# A helical minibinder against a LytTR domain

The starting design is a 63-residue minibinder that lays two helices against its target, a LytTR family transcriptional regulator DNA-binding domain-containing protein from Brevibacillus. None of these binders has been made or tested; all structures and outcomes are computed.

Target sequence: MSETIKITGIRVENGKVIEYRDFLFNDIYFVTSFRPPNSSTRILIFHTRYGEFQQVNTLDGIKNAWRDYGFLSLDTVNVVNVQAIVRIEEHMDQILAFFPDGTSTTISRKKYRKLKKTLGQITGDSK

Starting design: NEESEKLYEYYKEMFKVLQQQLNQYEQREKNGGESKPIVKAMRGQVESSIKIIEEELAKLAKQ

A model of the two together, with the target as the first chain:
Amino acid sequence: MSETIKITGIRVENGKVIEYRDFLFNDIYFVTSFRPPNSSTRILIFHTRYGEFQQVNTLDGIKNAWRDYGFLSLDTVNVVNVQAIVRIEEHMDQILAFFPDGTSTTISRKKYRKLKKTLGQITGDSK
Amino acid sequence: NEESEKLYEYYKEMFKVLQQQLNQYEQREKNGGESKPIVKAMRGQVESSIKIIEEELAKLAKQ
């Protein structure tokens, strides 16, 4: 089912806004957040096929709203477009999901155990 | 100071972005499009984020 919701984000360098961009759910690989110094506000970082863009929002907010559109929290630090994952690597201290541009984000061991079969089917990794 | 001025300008730019998104959702409703649950949820989130930014801008203006 086609999804046409546009999200507008900003690209920031050295504290200055240098670009605005509209993107769609399918353009997003994963979402993380940070808190600026001396601020109580959380800011989302959208990791997209066009690079990183920011918007004021919360991971908890989008986790609930985007669940039916293929987005899952795979670790407390992210919300991930599961269909965008191209490879998963298990390392000694962490499990990483990789995306087409070589970026990655973490999968908690608890989530990985729960979802291993599903994630293996998506990436084609049965081992 | 310089860091406070940068943060103020950042929130001003973010405010413009969120207002643009809110306007897009309102235009979809005016054009007779159906308001899907995801659009309602996103609109609510955008409205909440705008209130947060207004509070941050007010704090920074008092400095």

Helix 1 lies across the target's strands. Its Y10 and M14 rest on the target's I10, while E13 and Q21 hydrogen bond to the target's Y20 and Q55, respectively. On helix 2, I38 and M42 meet a hydrophobic patch that includes the target's F25, W66 and Y69. Farther along, E56 hydrogen bonds to S40 and T41 in a target loop.

Each step applies one or more swaps to the working design, meaning the best so far, and is ranked against it.

## The hydrophobic patch and the helix faces

Step 1 swaps I to Y at position 38, in helix 2, and the variant ranks far lower. Isoleucine sits against the target's I5, F25, A65 and Y69. Tyrosine keeps all but A65, and the binder's Q45 loses its hydrogen bond to the backbone of the target's G61. The large ring may shift the helix, at a cost that new contacts near the target's N terminus do not repay.

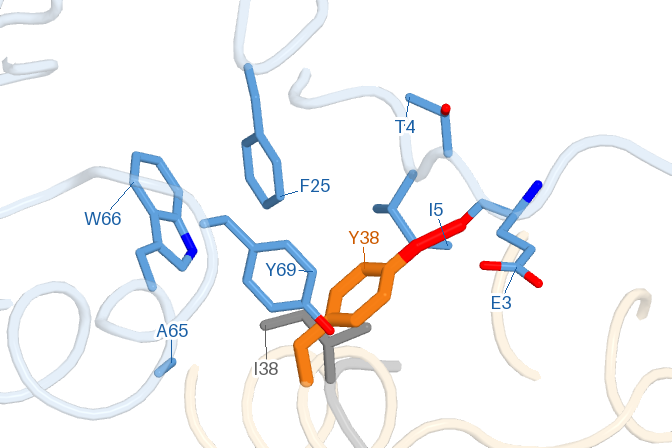
I to Y at position 38, with the old side chain gray, the new one orange and target residues, including I5, F25, A65 and Y69, blue. Dashes in these pictures mark polar contacts in a single prediction; some don't hold up in repeat predictions, and the text doesn't count them.

In step 2, I to M at position 38 ranks lower. Methionine trades the target's A65 for W66 and keeps the other neighbors. It is still hydrophobic, but its flexible, unbranched chain may fit the patch less snugly. Isoleucine stays.

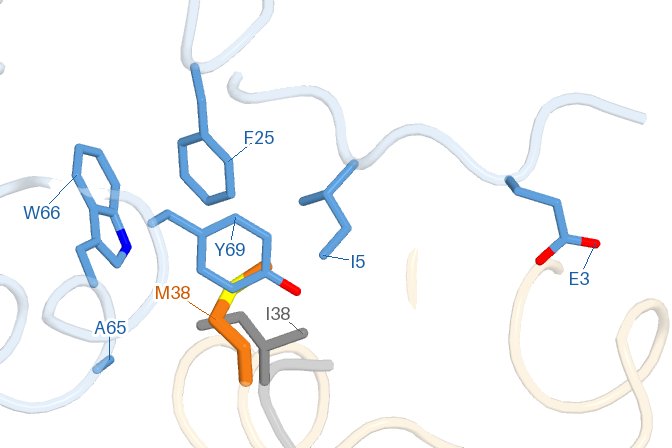
I to M at position 38, among the target's I5, F25, W66 and Y69.

Step 3 combines L to G at position 7, Y to R at position 10, Q to H at position 21 and E to V at position 56. The result ranks far lower. The swaps replace side chains that hydrogen bond to the target's Q54, Q55, S40 and T41, and glycine tends to destabilize a helix. The variant cannot be placed reliably on the target, and no single swap can be blamed.

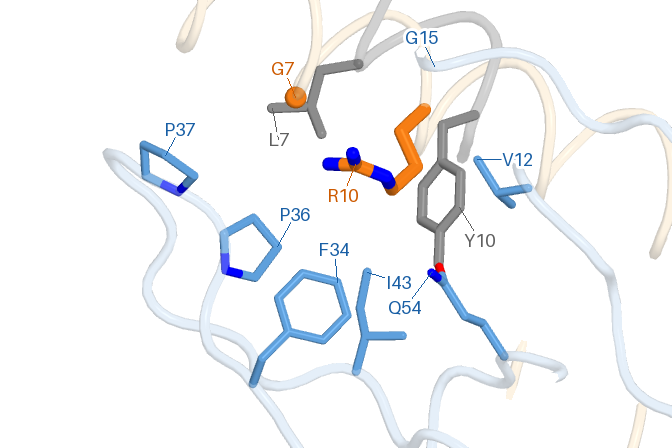
Y to R at position 10 and L to G at position 7, near the target's V12, P36, P37, I43 and Q54.

Step 4 swaps Y to Q at position 10, Y to S at position 11, M to T at position 14 and I to N at position 52, and ranks far lower. The original residues cover the target's I10, V12, T41, I43 and V56, while the variant has no dependable predicted position. Introducing so many smaller or more polar side chains together probably strips away too much packing. The starting design remains the working design.

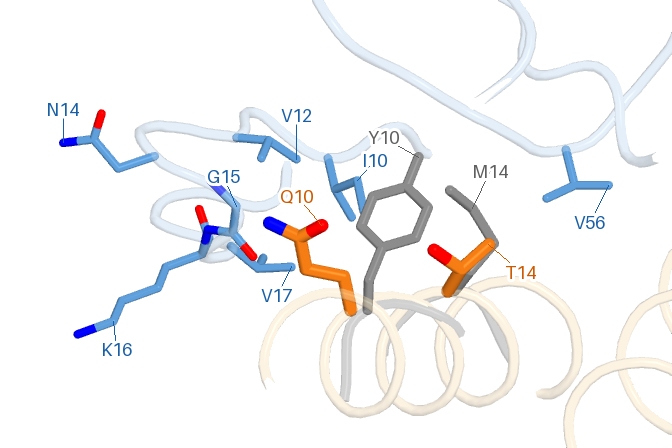
M to T at position 14 and Y to Q at position 10, with the variant overlaid on the earlier pose beside the target's I10, V12 and V56.

With I to L at position 38, step 5 ranks higher and becomes the working design. Leucine keeps the target's I5, F25 and Y69, and the binder's M42 now reaches the target's I5 and I7. Contact with A65 disappears, as it does with tyrosine and methionine, so that loss cannot explain the differing outcomes. Shape is the likelier cause: leucine has isoleucine's size but branches farther from the backbone, which may let its neighbors settle closer.

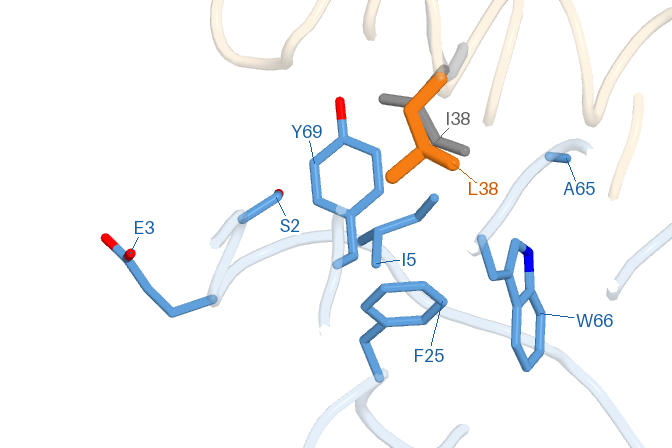
I to L at position 38, facing the target's I5, F25, A65 and Y69.

## Helix 1 along the target's strands

Step 6 swaps E to Y at position 13, in helix 1, and ranks about the same. Glutamate touches the target's V17 and hydrogen bonds to its Y20. Tyrosine gives up the bond and lies against the target's I10, V17 and Y20, apparently an even exchange of polar contact for packing. The working design keeps E13.

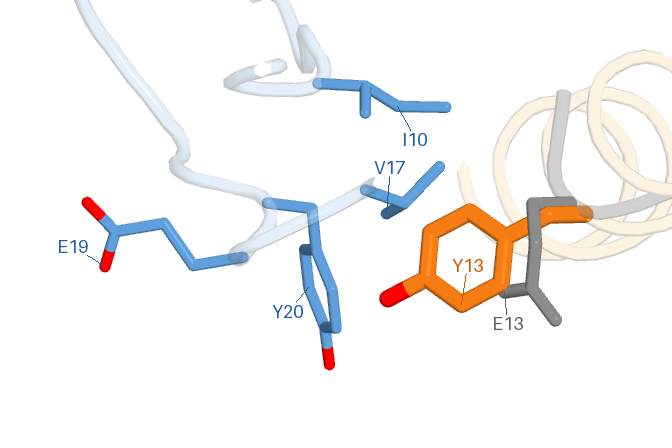
E to Y at position 13, beside the target's I10, V17 and Y20.

Step 7, Q to D at position 21, ranks higher. Glutamine hydrogen bonds to the target's Q55. Aspartate preserves that bond, nestles against the target's I7 and T8, and hydrogen bonds to both the backbone and the side chain of T8. Nearby, the binder's Q24 gains a bond to the backbone of the target's K6. A short carboxylate seems well placed to accept hydrogen bonds from this strand, showing that a smaller side chain can engage more of a surface. D21 is carried forward.

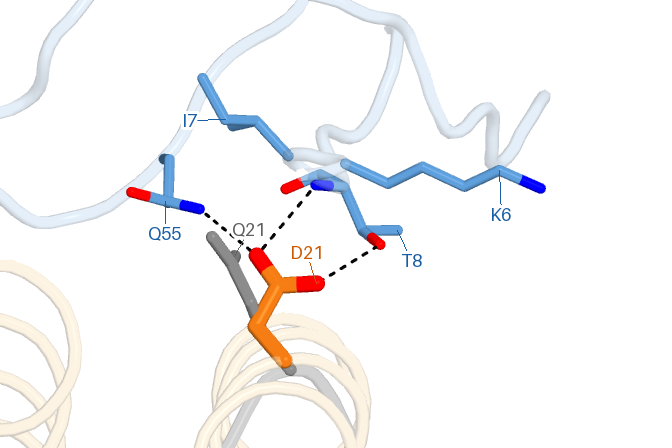
Q to D at position 21, with the target's K6, I7, T8 and Q55.

In step 8, V to I at position 17 leaves the ranking essentially unchanged. The binder's valine contacts the target's T8 and Y20, and isoleucine's extra carbon extends this to G9 and I10. The broader contact brings no clear benefit, and the swap is not kept.

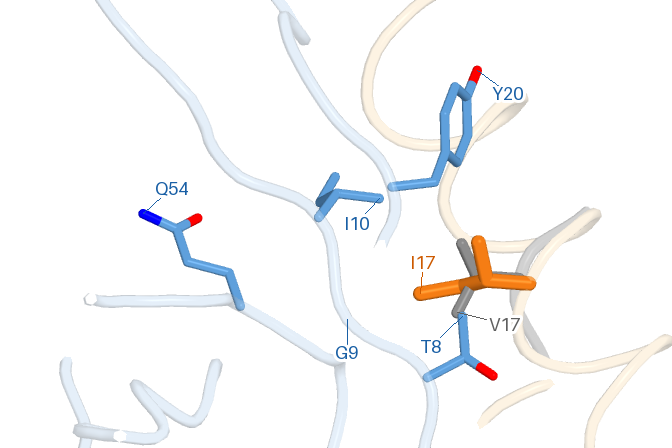
V to I at position 17, against the target's T8, G9, I10 and Y20.

Step 9 swaps Q to R at position 24 and ranks lower. Arginine retains glutamine's contacts with the target's K6, adding a hydrogen bond to its T8 and a salt bridge with its D22. Meanwhile, the binder's R28 leaves the target's I5. These mostly favorable contacts do not explain the drop, although exposed polar pairs often repay little of the cost of ordering a long side chain. Q24 stays.

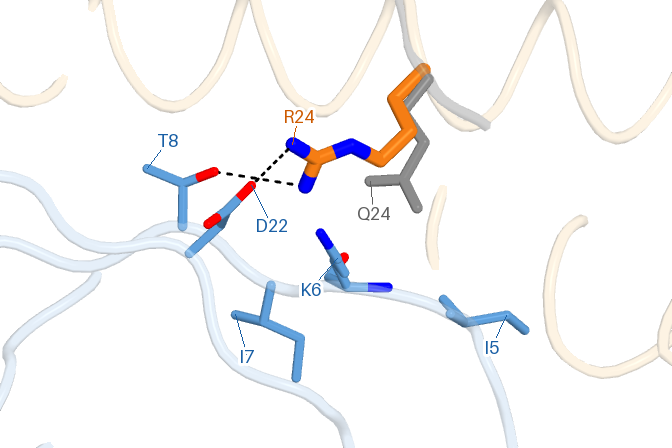
Q to R at position 24, near the target's K6, T8 and D22.

E to A at position 13, in step 10, ranks about level and is not adopted. Alanine cannot hydrogen bond to the target's Y20, but it touches that ring along with I10 and V17, and the binder's K16 also comes to rest on the ring. Glutamate's hydrogen bond therefore looks dispensable.

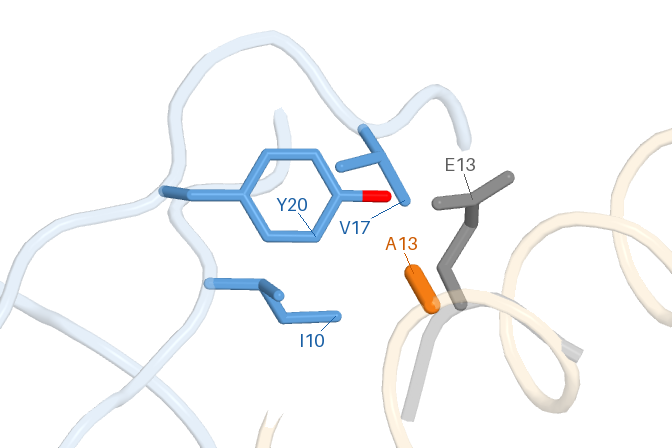
E to A at position 13, with the target's I10, V17 and Y20.

Step 11 returns to E to Y at position 13, now with D21 present, and ranks lower. Tyrosine again trades the hydrogen bond for packing across the target's I10, V17 and Y20, but this time the binder's Y10 loses touch with the target's I10. The neighboring rings may compete for space here. A swap that is neutral in one background can be costly in another, and E13 remains.

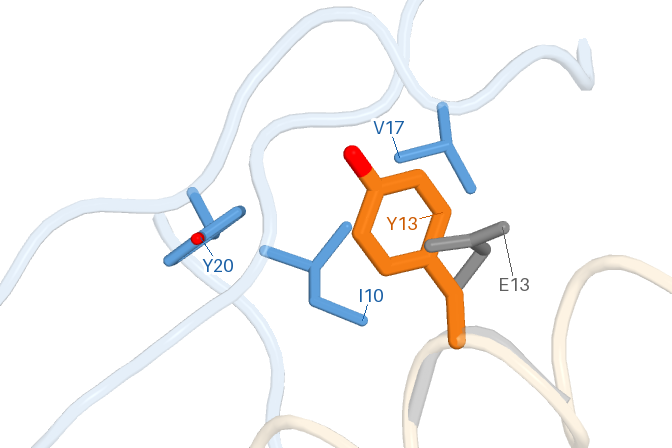
E to Y at position 13 in the design carrying D21, beside the target's I10, V17 and Y20.

## The central strands and the flanking loops

Step 12 combines Y to T at position 10, M to Q at position 14, V to I at position 17 and K to R at position 59. The variant ranks higher, and all four swaps enter the working design.

Threonine only grazes the target, giving up tyrosine's packing and its bond to the target's Q54. The binder's Q14 keeps much of methionine's packing and adds hydrogen bonds to the backbone of the target's Q54 and V56, a role suited to an amide that can both donate and accept. The binder's I17 spreads onto the target's G9 and I10. In helix 2, where lysine has no lasting contact, R59 bonds to the target's S40 and the backbone of its N38. The new hydrogen bonds plausibly outweigh the lost ring, but no swap can take the credit alone, and I17 by itself is neutral in step 8.

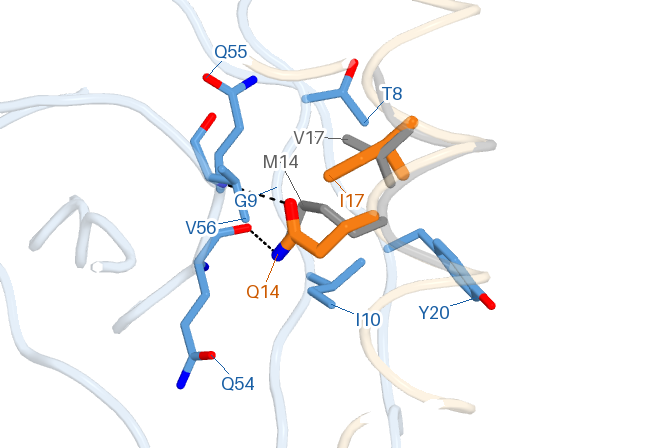
M to Q at position 14 and V to I at position 17, over the target's T8, I10, Y20, Q54 and V56.

Step 13 swaps Q to W at position 24 and ranks lower. Tryptophan lies along the target's T4, I5 and K6 but forfeits the bond to the K6 backbone. The binder's Q14 also loses its bond to the backbone of the target's Q54. Together with the arginine result, this suggests that larger side chains here disturb the fit elsewhere.

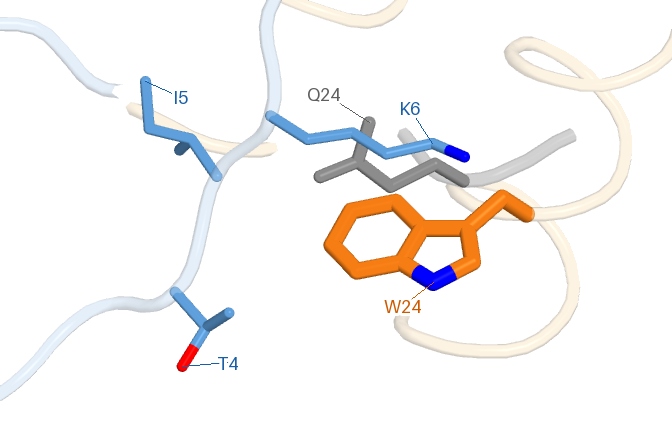
Q to W at position 24, alongside the target's T4, I5 and K6.

In step 14, Y to F at position 11 ranks far lower. Tyrosine hydrogen bonds to the target's S39 and leans on its T41 and I43. Without the hydroxyl, the ring keeps I43 but otherwise meets the target's I10, Q54 and V56, and the binder's Q14 loses its bond to that valine's backbone. The hydroxyl appears to tether helix 1 to the loop and keep neighboring contacts aligned. Y11 is retained.

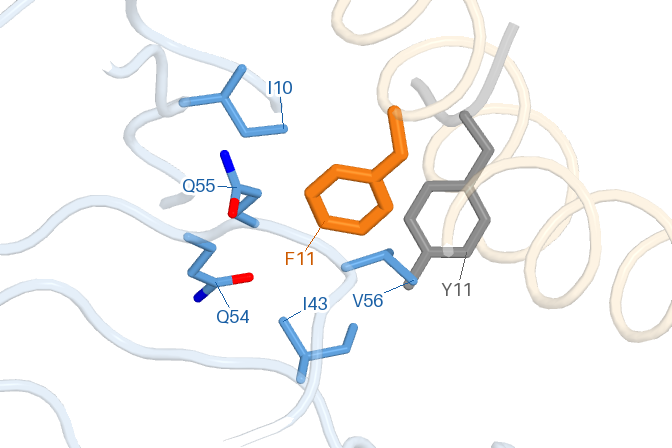
Y to F at position 11, with the old binder overlaid on the new pose near the target's I10, I43, Q54 and V56.

Step 15 swaps E to A at position 13, I to A at position 17, E to K at position 34 and K to R at position 40. It ranks about the same and is set aside. Both alanines lose the target's Y20, though A13 still touches the target's V17 and A17 its T8 and I10. Binder positions 34, in the loop, and 40, in helix 2, make no persistent contact before or after. Gains elsewhere, such as the binder's M42 meeting the target's W66, may offset the losses.

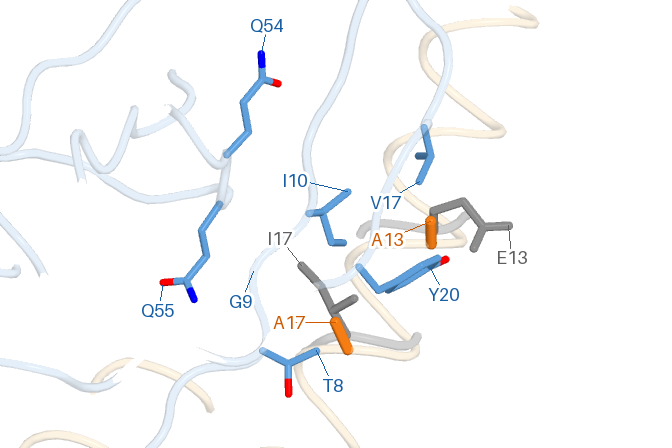
I to A at position 17 and E to A at position 13, with the target's T8, I10, V17 and Y20.

## The rim of the interface

Step 16, Q to P at position 20, ranks on a par with the working design. Glutamine only brushes the target's T8, and proline has no consistent target partner. Proline usually strains a helix, so the lack of a penalty in helix 1 deserves caution. The swap is not kept.

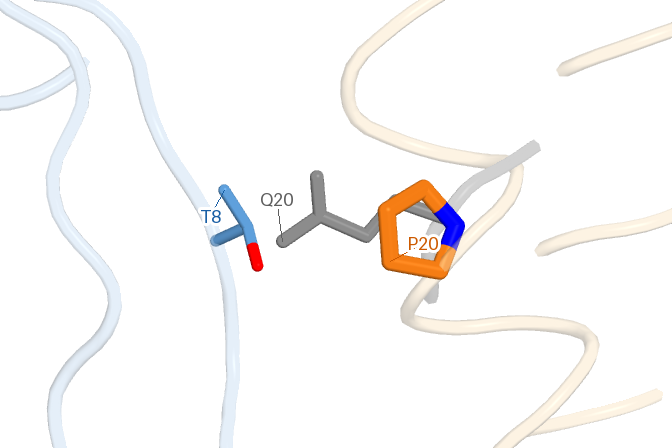
Q to P at position 20, near the target's T8.

For step 17, Q to N at position 20, the ranking again holds steady. The shorter amide loses the glancing contact with the target's T8, which suggests that this position contributes little to the interface. Q20 stays.

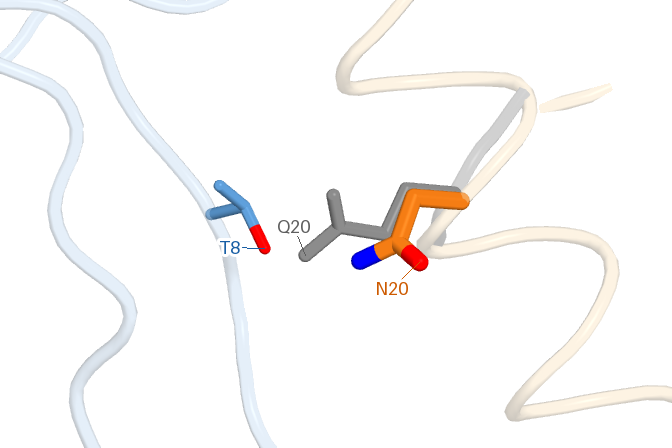
Q to N at position 20, near the target's T8.

Step 18 swaps E to L at position 56, in helix 2, and ranks far lower. Glutamate sits against the target's S40 and hydrogen bonds to both its backbone and its side chain. Leucine's side chain can form neither bond, and the prediction no longer settles on a reliable placement. Because this swap is made alone, it points to E56 as an anchor on the loop, which may also partly explain step 3.

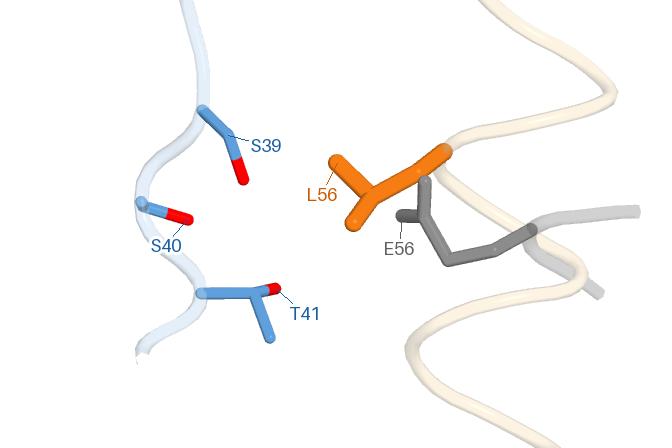
E to L at position 56, beside the target's S39, S40 and T41.

In step 19, E to D at position 13 ranks about the same. Aspartate preserves the charge, the contacts with the target's V17 and Y20 and the hydrogen bond to Y20, and it also touches the target's I10. Either acid seems to serve, and the working design keeps glutamate.

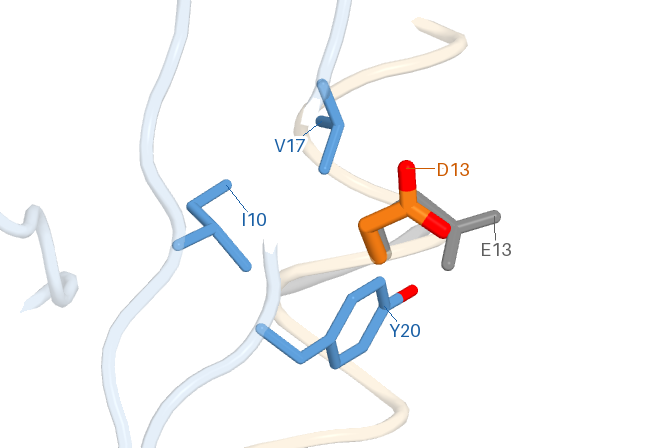
E to D at position 13, with the target's I10, V17 and Y20.

## The interface as a whole

The best design is the one from step 12, which ranks far higher than the start and has a confidently predicted interface. It carries L38 from step 5, D21 from step 7, and T10, Q14, I17 and R59 from step 12.

Final design: NEESEKLYETYKEQFKILQQDLNQYEQREKNGGESKPLVKAMRGQVESSIKIIEEELARLAKQ

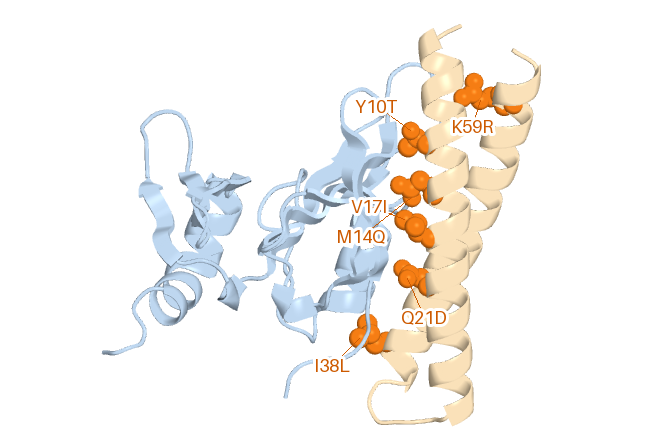
The whole final complex, with the target pale blue, the binder pale orange and side chains that differ from the start as orange spheres.

The predictions favor a binder that pairs a fitted hydrophobic contact with well-placed hydrogen bonds. At the patch formed by the target's I5, F25 and Y69, they prefer leucine at binder position 38, supported by M42. Along the strands, they prefer a short acceptor, aspartate, at position 21 facing the target's T8 and Q55, with glutamine at position 24 beside the target's K6. At the loop bearing the target's S39 and S40, they favor tyrosine at position 11 and glutamate at position 56. The binder's Q14 and R59 add bonds to the target backbone, though they are favored only as part of a group of swaps.

Binder positions 13, 17 and 20 are more forgiving, apart from tyrosine at 13 in the design carrying Y10 and D21. The predictions argue against tyrosine or methionine at 38, bulky residues at 24, and wholesale replacement of the packing face with small polar side chains. They weigh especially against removing the hydrogen-bonding groups at positions 11 and 56.